The target is sex-regulated protein janus-B from Ixodes.

Target sequence: MSAASFESIPTVKLDNGRFKYILIKVHDKNDDSRTKLIVRGSAGAAYHSDIFDSESAKIEAIQGLELECLGGGRIIHNPDRKEIKVFGYSQGYGQADHSKTVEILKNFYPNYDSITFSNEGY

Starting binder: MSLEELERKVERFRRLLREGGAEGRRVAEAIVRVVEEVPPEDILAIVREFIRRSGLSRKLKRELFRLFEDLSDEEAVEFLRLFAEQVRR

The predicted pose of the binder on its target:
């Protein structure tokens, strides 16, 4: 497996509007020191596990990679206002560390006016 | 969720932990202690953390976590209490 495959995994994939999200750690099975945090949100997901199953199927098809869900929540993404709010939790996987999610999102959307989180749940 | 559906979930949860061998037994015993000693509102969060930190395979952890997804908070506590009763013969 090449380093390019690991590095090519998109760091952020979000929809617009209000949707479930998860924080995922990608592991390289051949090098325990190589990990990457990725953020995935999907308006079409009935459960947080639907997002994780879909991402696992795609990414774990790459030889030597394995995913770990670090929890989830919800995101409100309003691109017209350049705003993101991260909150809530996954009943199955628990609450993600939303501060890490916000850090990732600020790097990915450096021109956004407001990227915030709350650890309160809906 | 009906009692029958909840009992089927408990059976699947127990089966997954048995597949984990000695580590699965340690997780099962930890869950029993949590159910007995921890306030109901904190039980699921603590149980999730025991599973996450355990030496179970990531595949087994994934399947165990999935079982909580469609449970309300009340149903999750009931589920874990039924599990603990079945483990604690």
């Amino acid at each position: 497996m090449s380093a390019a495959s690991f590095e090519s995994i998109p760091t952020v994939k979000l929809d617009n509007g209000r949707f479930k999200y998860i924080l995922i750690k990608v592991h390289d099975k051949n090098d325990d020191s190589r990990t990457k945090l990725i953020v995935r949100g999907s308006a079409g997901a009935a459960y947080h596990s639907d997002i994780f199953d879909s991402e696992s199927a795609k990414i774990e098809a790459i030889q030597g990679l394995e995913l770990e869900c670090l929890g989830g929540g919800r995101i409100i993404h309003n691109p017209d206002r350049k705003e993101i709010k991260v909150f809530g939790y996954s009943q199955g996987y628990g609450q993600a560390d939303h501060s890490k999610t916000v850090e990732i999102l600020k790097n990915f959307y450096p021109n956004y006016d407001s990227i915030t989180f709350s650890n309160e749940g809906y | 969720m009906s009692l029958e559906e909840l009992e089927r979930k408990v059976e699947r949860f127990r089966r997954l932990l048995r597949e984990g061998g000695a580590e699965g037994r340690r997780v099962a015993e930890a869950i029993v202690r949590v159910v007995e000693e921890v306030p109901p509102e904190d039980i699921l969060a603590i149980v999730r953390e025991f599973i996450r930190r355990s030496g179970l395979s990531r595949k087994l952890k994934r399947e165990l976590f999935r079982l909580f997804e469609d449970l309300s908070d009340e149903e999750a506590v009931e589920f874990l209490r039924l599990f603990a009763e079945q483990v604690r013969r």

All structures and binding outcomes here are computed predictions, not measurements.

## Variant 1

Q: What does D70→P, in a binder loop, do?

A: Predicted affinity is essentially unchanged. Proline rests against target Y47 as aspartate did, suggesting that this contact needs no negative charge. The starting design remains the baseline.

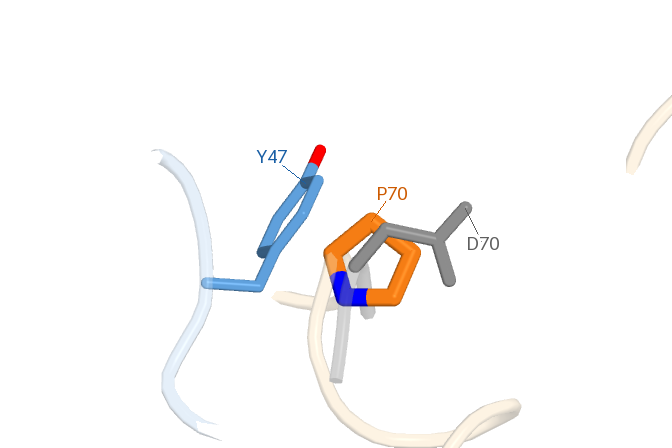
D70→P beside target Y47, with the old side chain gray, the new one orange and target residues blue. In every panel, a dashed line is a polar contact in that particular model; only those that persist from model to model count as bonds in the text.

## Variant 2

Q: How do R62→K and E69→D, both in the binder's helix 4, fare together?

A: Predicted binding is much weaker. In the baseline, R62 touches target F52, forms a salt bridge with E60 and hydrogen-bonds to the L67 backbone. Binder E69 lies against target Y47, H48, S49 and G92, hydrogen-bonding to S90 and the H48 backbone. Both swaps keep the charge but shorten the reach, which may matter, though the variant cannot be placed reliably on the target.

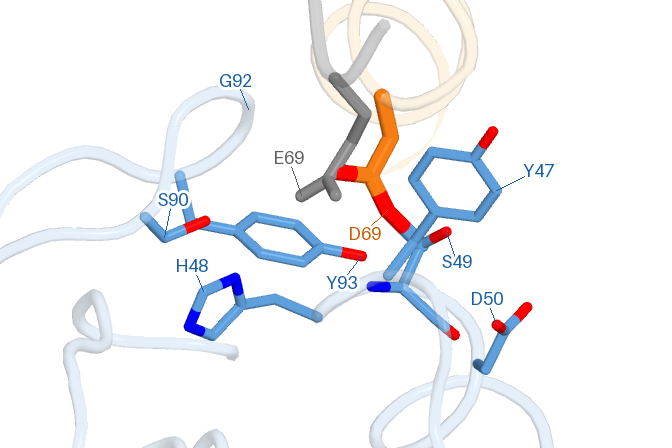
E69→D among target Y47, H48, S49 and S90.

## Variant 3

Q: What follows from pairing R48→N, in binder helix 3, with R62→H?

A: Predicted affinity decreases. R48 normally hydrogen-bonds to the backbone of target Q91 and lies along Y93 and G94. Both replacements are shorter and largely uncharged, but the binding geometry is uncertain and their effects cannot be separated.

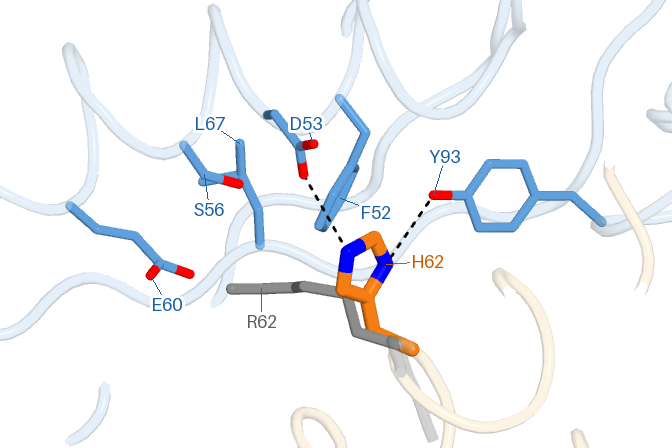
R62→H near target F52, E60 and L67.

## Variant 4

Q: What happens with E69→R alone?

A: The model predicts weaker binding and finds no dependable arrangement. Glutamate can accept hydrogen bonds from target S90 and the H48 backbone. Arginine is a bulkier donor, so it probably suits this site poorly.

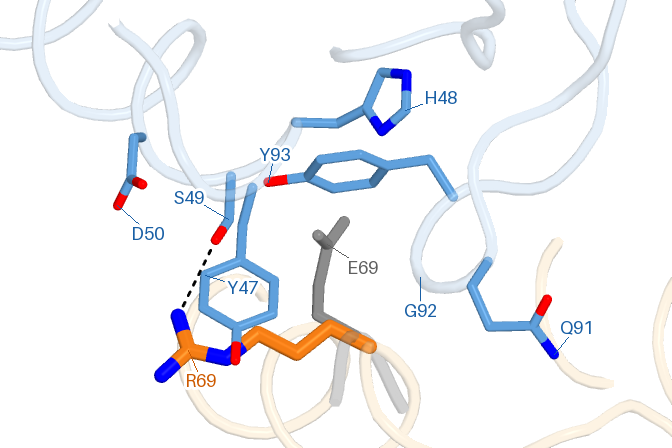
E69→R near target Y47, H48 and S49.

## Variant 5

Q: What is the effect of R58→P in binder helix 4?

A: Predicted affinity falls. R58 lies against target H27 and E66, hydrogen-bonding to the first and forming a salt bridge with the second. Proline can make neither bond and may distort the helix, though its new position is unresolved.

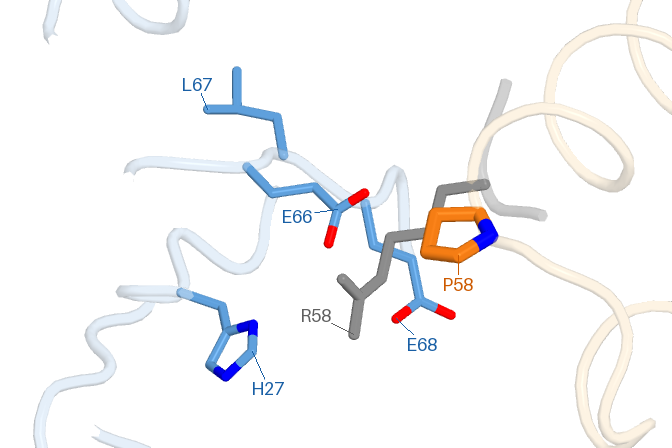
R58→P beside target H27 and E66.

## Variant 6

Q: How does the binder respond to F65→A with D70→V?

A: Predicted binding weakens sharply, leaving no trustworthy model of the complex. F65, in helix 4, sits against target Y93, while D70 touches Y47. Losing the aromatic ring is a plausible cause, but valine may contribute too.

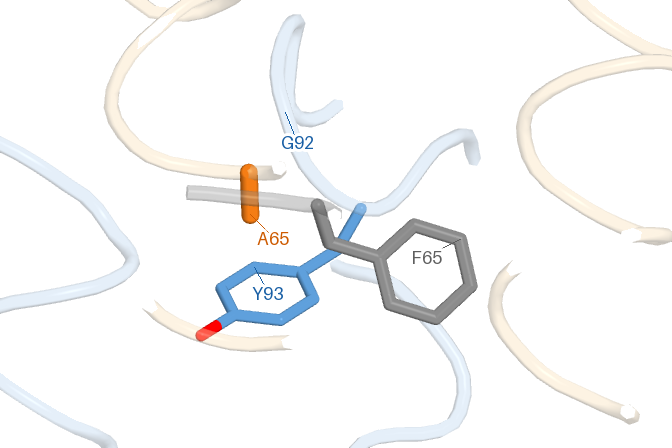
F65→A beside target G92 and Y93.

## Variant 7

Q: What if R48→K accompanies E69→R?

A: There is a large decrease in predicted affinity, and the docking is uncertain. E69→R was already unfavorable alone. The steeper drop hints that lysine, though positive, cannot reproduce arginine's fit along target Q91, Y93 and G94.

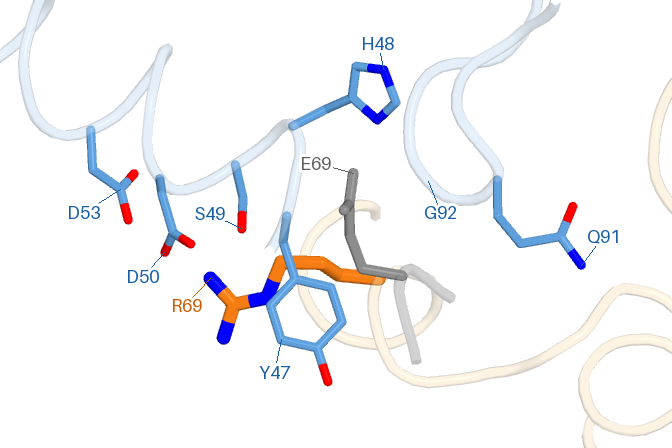
E69→R near target Y47, H48 and S49, with the variant overlaid on the baseline's pose.

## Variant 8

Q: What does R48→N do by itself?

A: Predicted binding is far weaker. No reliable placement emerges, but asparagine may be too short to follow the target's Q91–G94 loop. Why the loss is milder alongside R62→H in variant 3 is unexplained.

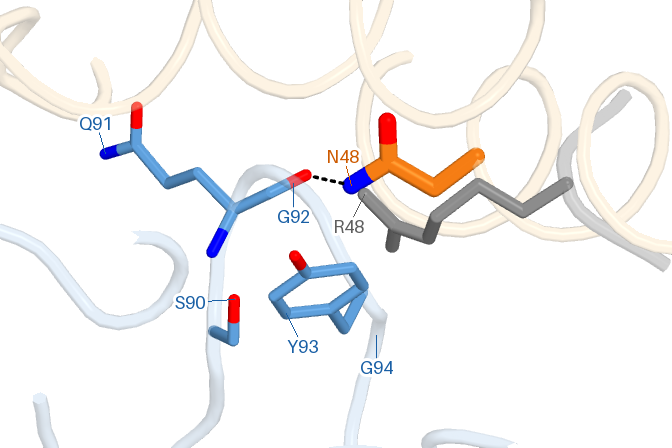
R48→N beside target Q91, Y93 and G94.

## Variant 9

Q: How does R62→I combine with D70→L?

A: Predicted affinity drops steeply. Hydrophobic side chains could in principle cover target F52 and Y47, but isoleucine cannot replace R62's polar bonds. With two swaps and an unsettled complex, the cause stays open.

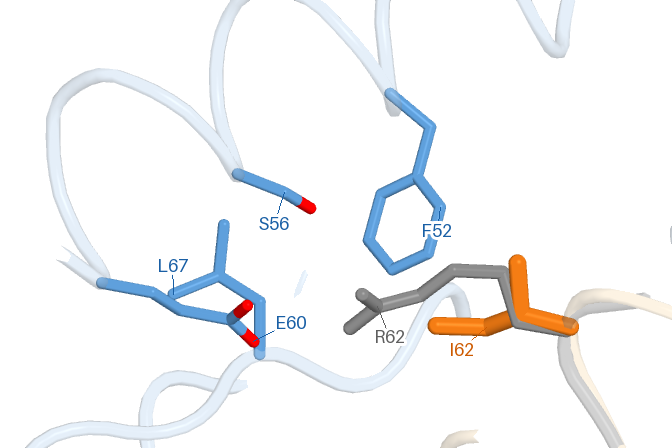
R62→I near target F52, E60 and L67, with the variant superimposed on the baseline's pose.

## Variant 10

Q: What comes of R58→P together with F65→L?

A: Much weaker binding is predicted, without a credible docked structure. The loss exceeds that of R58→P alone, suggesting that leucine is a poor substitute for a flat ring against target Y93.

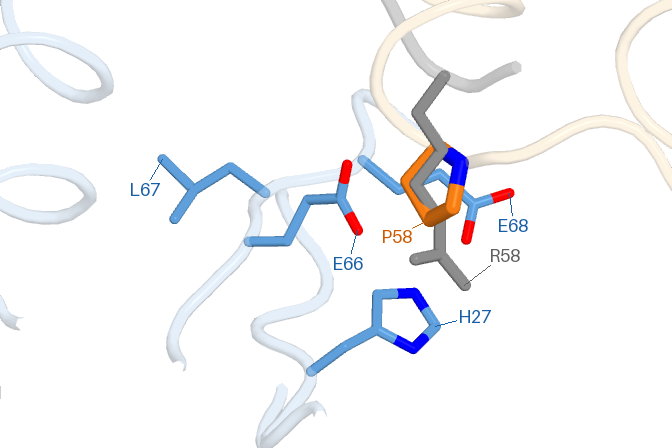
R58→P near target H27, E66 and E68.

## Variant 11

Q: What does the single swap F65→S do?

A: Predicted affinity decreases greatly. Small, polar serine offers little surface to target Y93. Its contacts cannot be established, but this isolated swap supports a need for bulk at binder position 65.

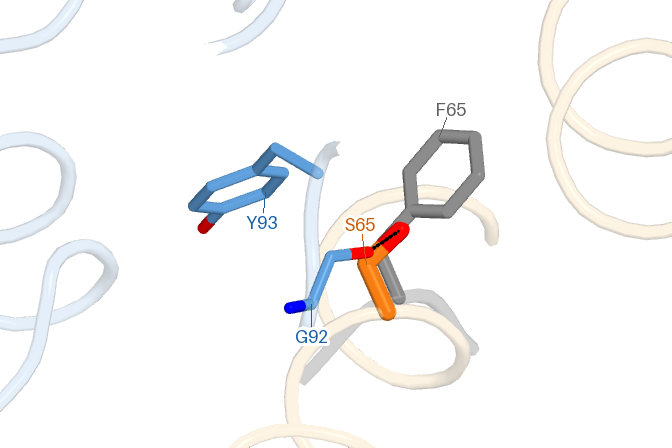
F65→S next to target G92 and Y93.

## Variant 12

Q: How do L44→A, in binder helix 3, and E69→K perform?

A: Predicted binding is considerably weaker, and the binder's placement is doubtful. L44 only grazes target Q91, though it could support the binder's fold. Lysine reverses the charge at 69, as arginine did, making it a likely but unproven contributor.

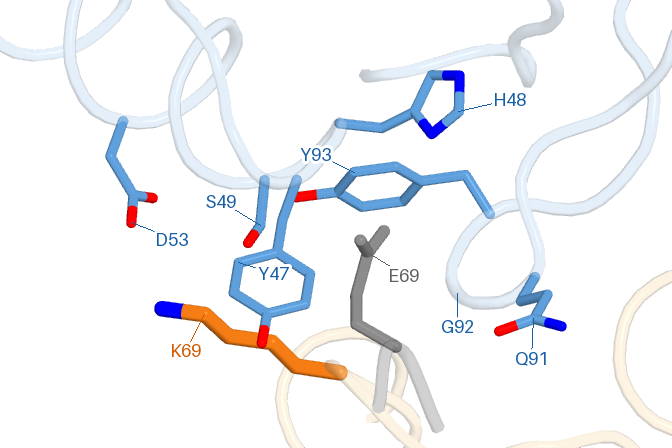
E69→K near target Y47, H48 and S49.

## Variant 13

Q: What is the result of D73→Y in binder helix 5?

A: A large fall in predicted affinity follows. D73 hydrogen-bonds to target Q91, as does the backbone of nearby binder L71. A bulky ring may disrupt this arrangement, although the modelled complex is too uncertain to tell.

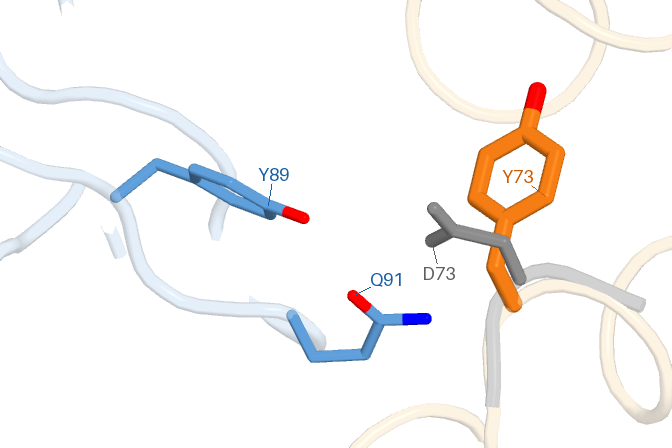
D73→Y beside target Y89 and Q91.

## Variant 14

Q: What happens when R62→Y joins E69→T?

A: Predicted binding weakens greatly, with no well-defined complex. Threonine probably cannot span E69's contacts from target H48 to S90, and tyrosine gives up the salt bridge to target E60. Neither effect is isolated.

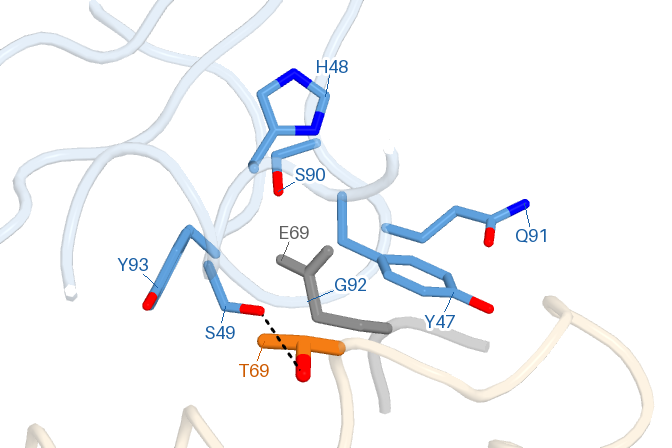
E69→T among target Y47, H48, S49 and S90.

## Variant 15

Q: What does R58→Y do?

A: Predicted affinity increases greatly. Tyrosine keeps the hydrogen bond to target H27 and the contacts with H27 and E66, and also reaches E68. The salt bridge disappears, so broad coverage of these target strands seems to count for more than charge. Elsewhere, binder R62 gains a hydrogen bond to target S56, and binder F65 now touches target G92. This variant becomes the baseline.

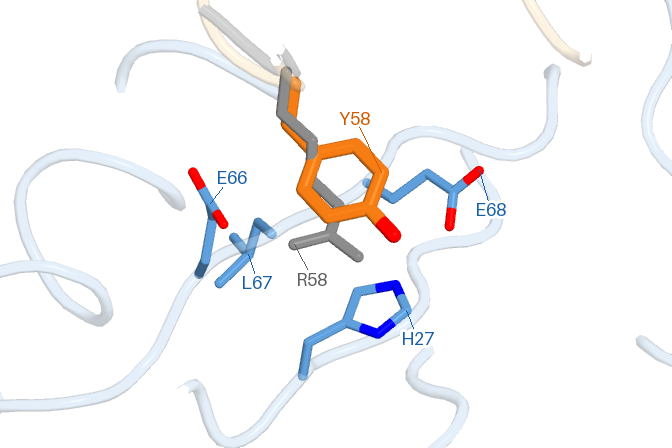
R58→Y against target H27, E66 and E68.

## Variant 16

Q: With Y58 in place, how does R48→H fare?

A: Predicted binding is much weaker. Histidine keeps the contacts with target Q91, Y93 and G94 and adds a backbone hydrogen bond to G92, while binder D73 gains a bond to target Y89. However, binder R62 loses its bond to target S56, and binder D70 leaves target Y47. These mixed changes do not readily explain so large a loss.

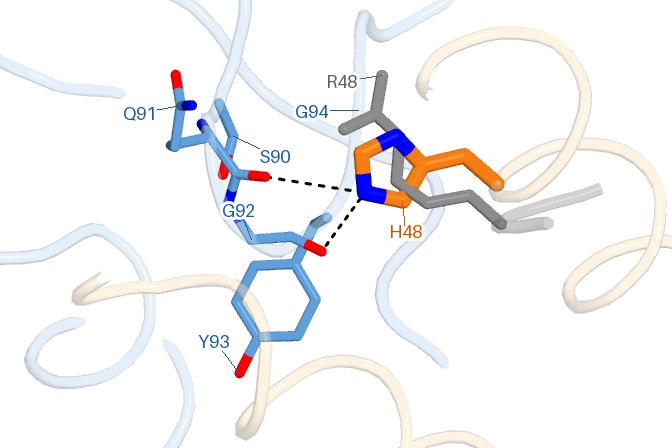
R48→H along target Q91, G92, Y93 and G94.

## Variant 17

Q: What do R52→G, in binder helix 3, and D70→Y do together?

A: Predicted affinity declines sharply. In the baseline, R52 hydrogen-bonds to the backbones of target C69 and Y93. Glycine makes no lasting contact and may loosen the helix, while Y70 still touches target Y47. Binder F65 also loses contact with target G92, and binder E69 with target S49. Removing R52 is the likelier cause, but it is not tested alone.

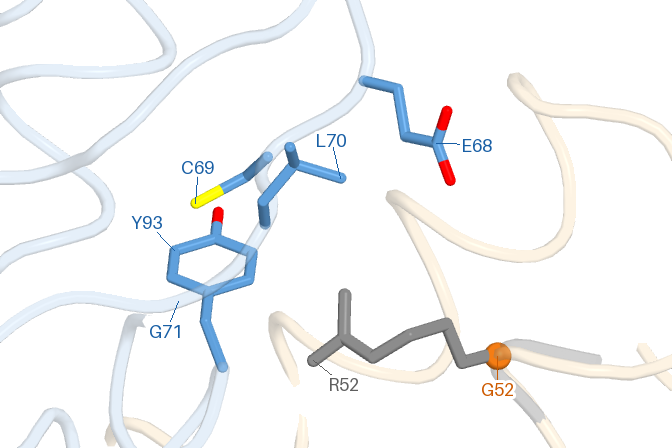
R52→G near target C69 and Y93.

## Variant 18

Q: What is the outcome of R62→D with R66→K, both in binder helix 4?

A: Predicted binding is much stronger. K66 keeps arginine's contact with target S49 and its salt bridge to D53. D62 still touches target F52 but trades the bonds to S56, E60 and L67 for a hydrogen bond to Y93. It also sits near the like-charged target D53, a repulsion that K66 may soften. The contacts only partly explain the gain, and neither swap can be credited alone. Both are carried forward.

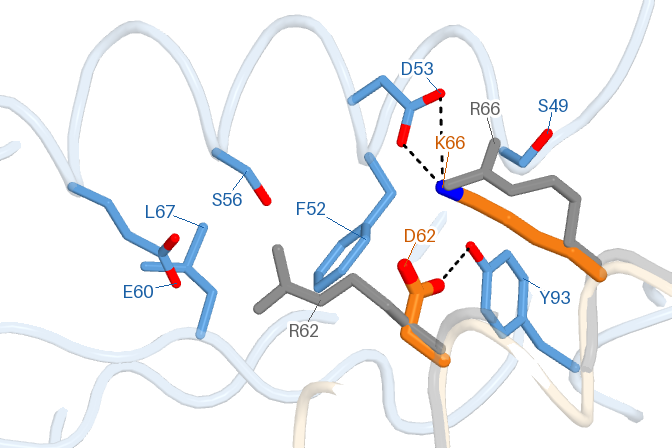
R62→D and R66→K near target S49, F52, D53 and Y93.

## What the predictions favor

The best design overall is variant 18, carrying R58→Y, R62→D and R66→K. Its predicted affinity is far above the start's, and its interface is modelled with confidence.

Final binder: MSLEELERKVERFRRLLREGGAEGRRVAEAIVRVVEEVPPEDILAIVREFIRRSGLSYKLKDELFKLFEDLSDEEAVEFLRLFAEQVRR

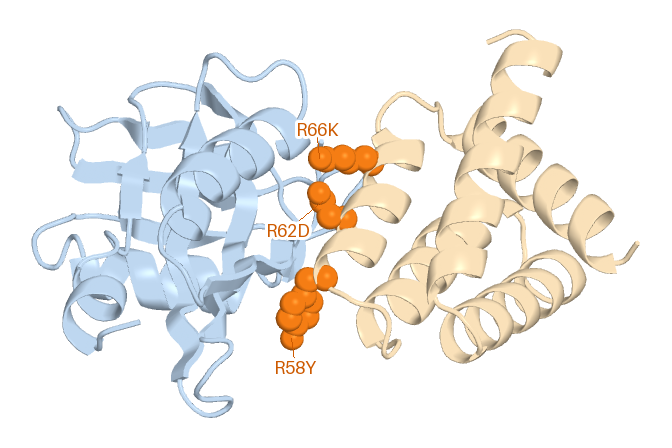
The final complex, with the target pale blue, the binder pale orange and side chains that differ from the start as orange spheres.

The predictions favor a binder that holds the target's Q91–G94 loop from several sides. That means arginine at binder position 48 and probably at 52 for backbone hydrogen bonds, phenylalanine at 65 against target Y93, and aspartate at 73 for target Q91.

In helix 4, they favor tyrosine at 58 across target H27, E66 and E68, and glutamate at 69 to hydrogen-bond around target H48 and S49. Aspartate at 62, bonding to target Y93, is favored together with lysine at 66, which pairs with target D53. Binder K59 supplies a salt bridge to target E60 in the final model. Position 70 accepts aspartate or proline against target Y47.

The swaps to avoid, on these predictions, are proline at 58, smaller side chains at 48 or 65, a positive charge at 69 and tyrosine at 73. Shortening E69 or removing R52 also looks risky, though those swaps appear only in pairs.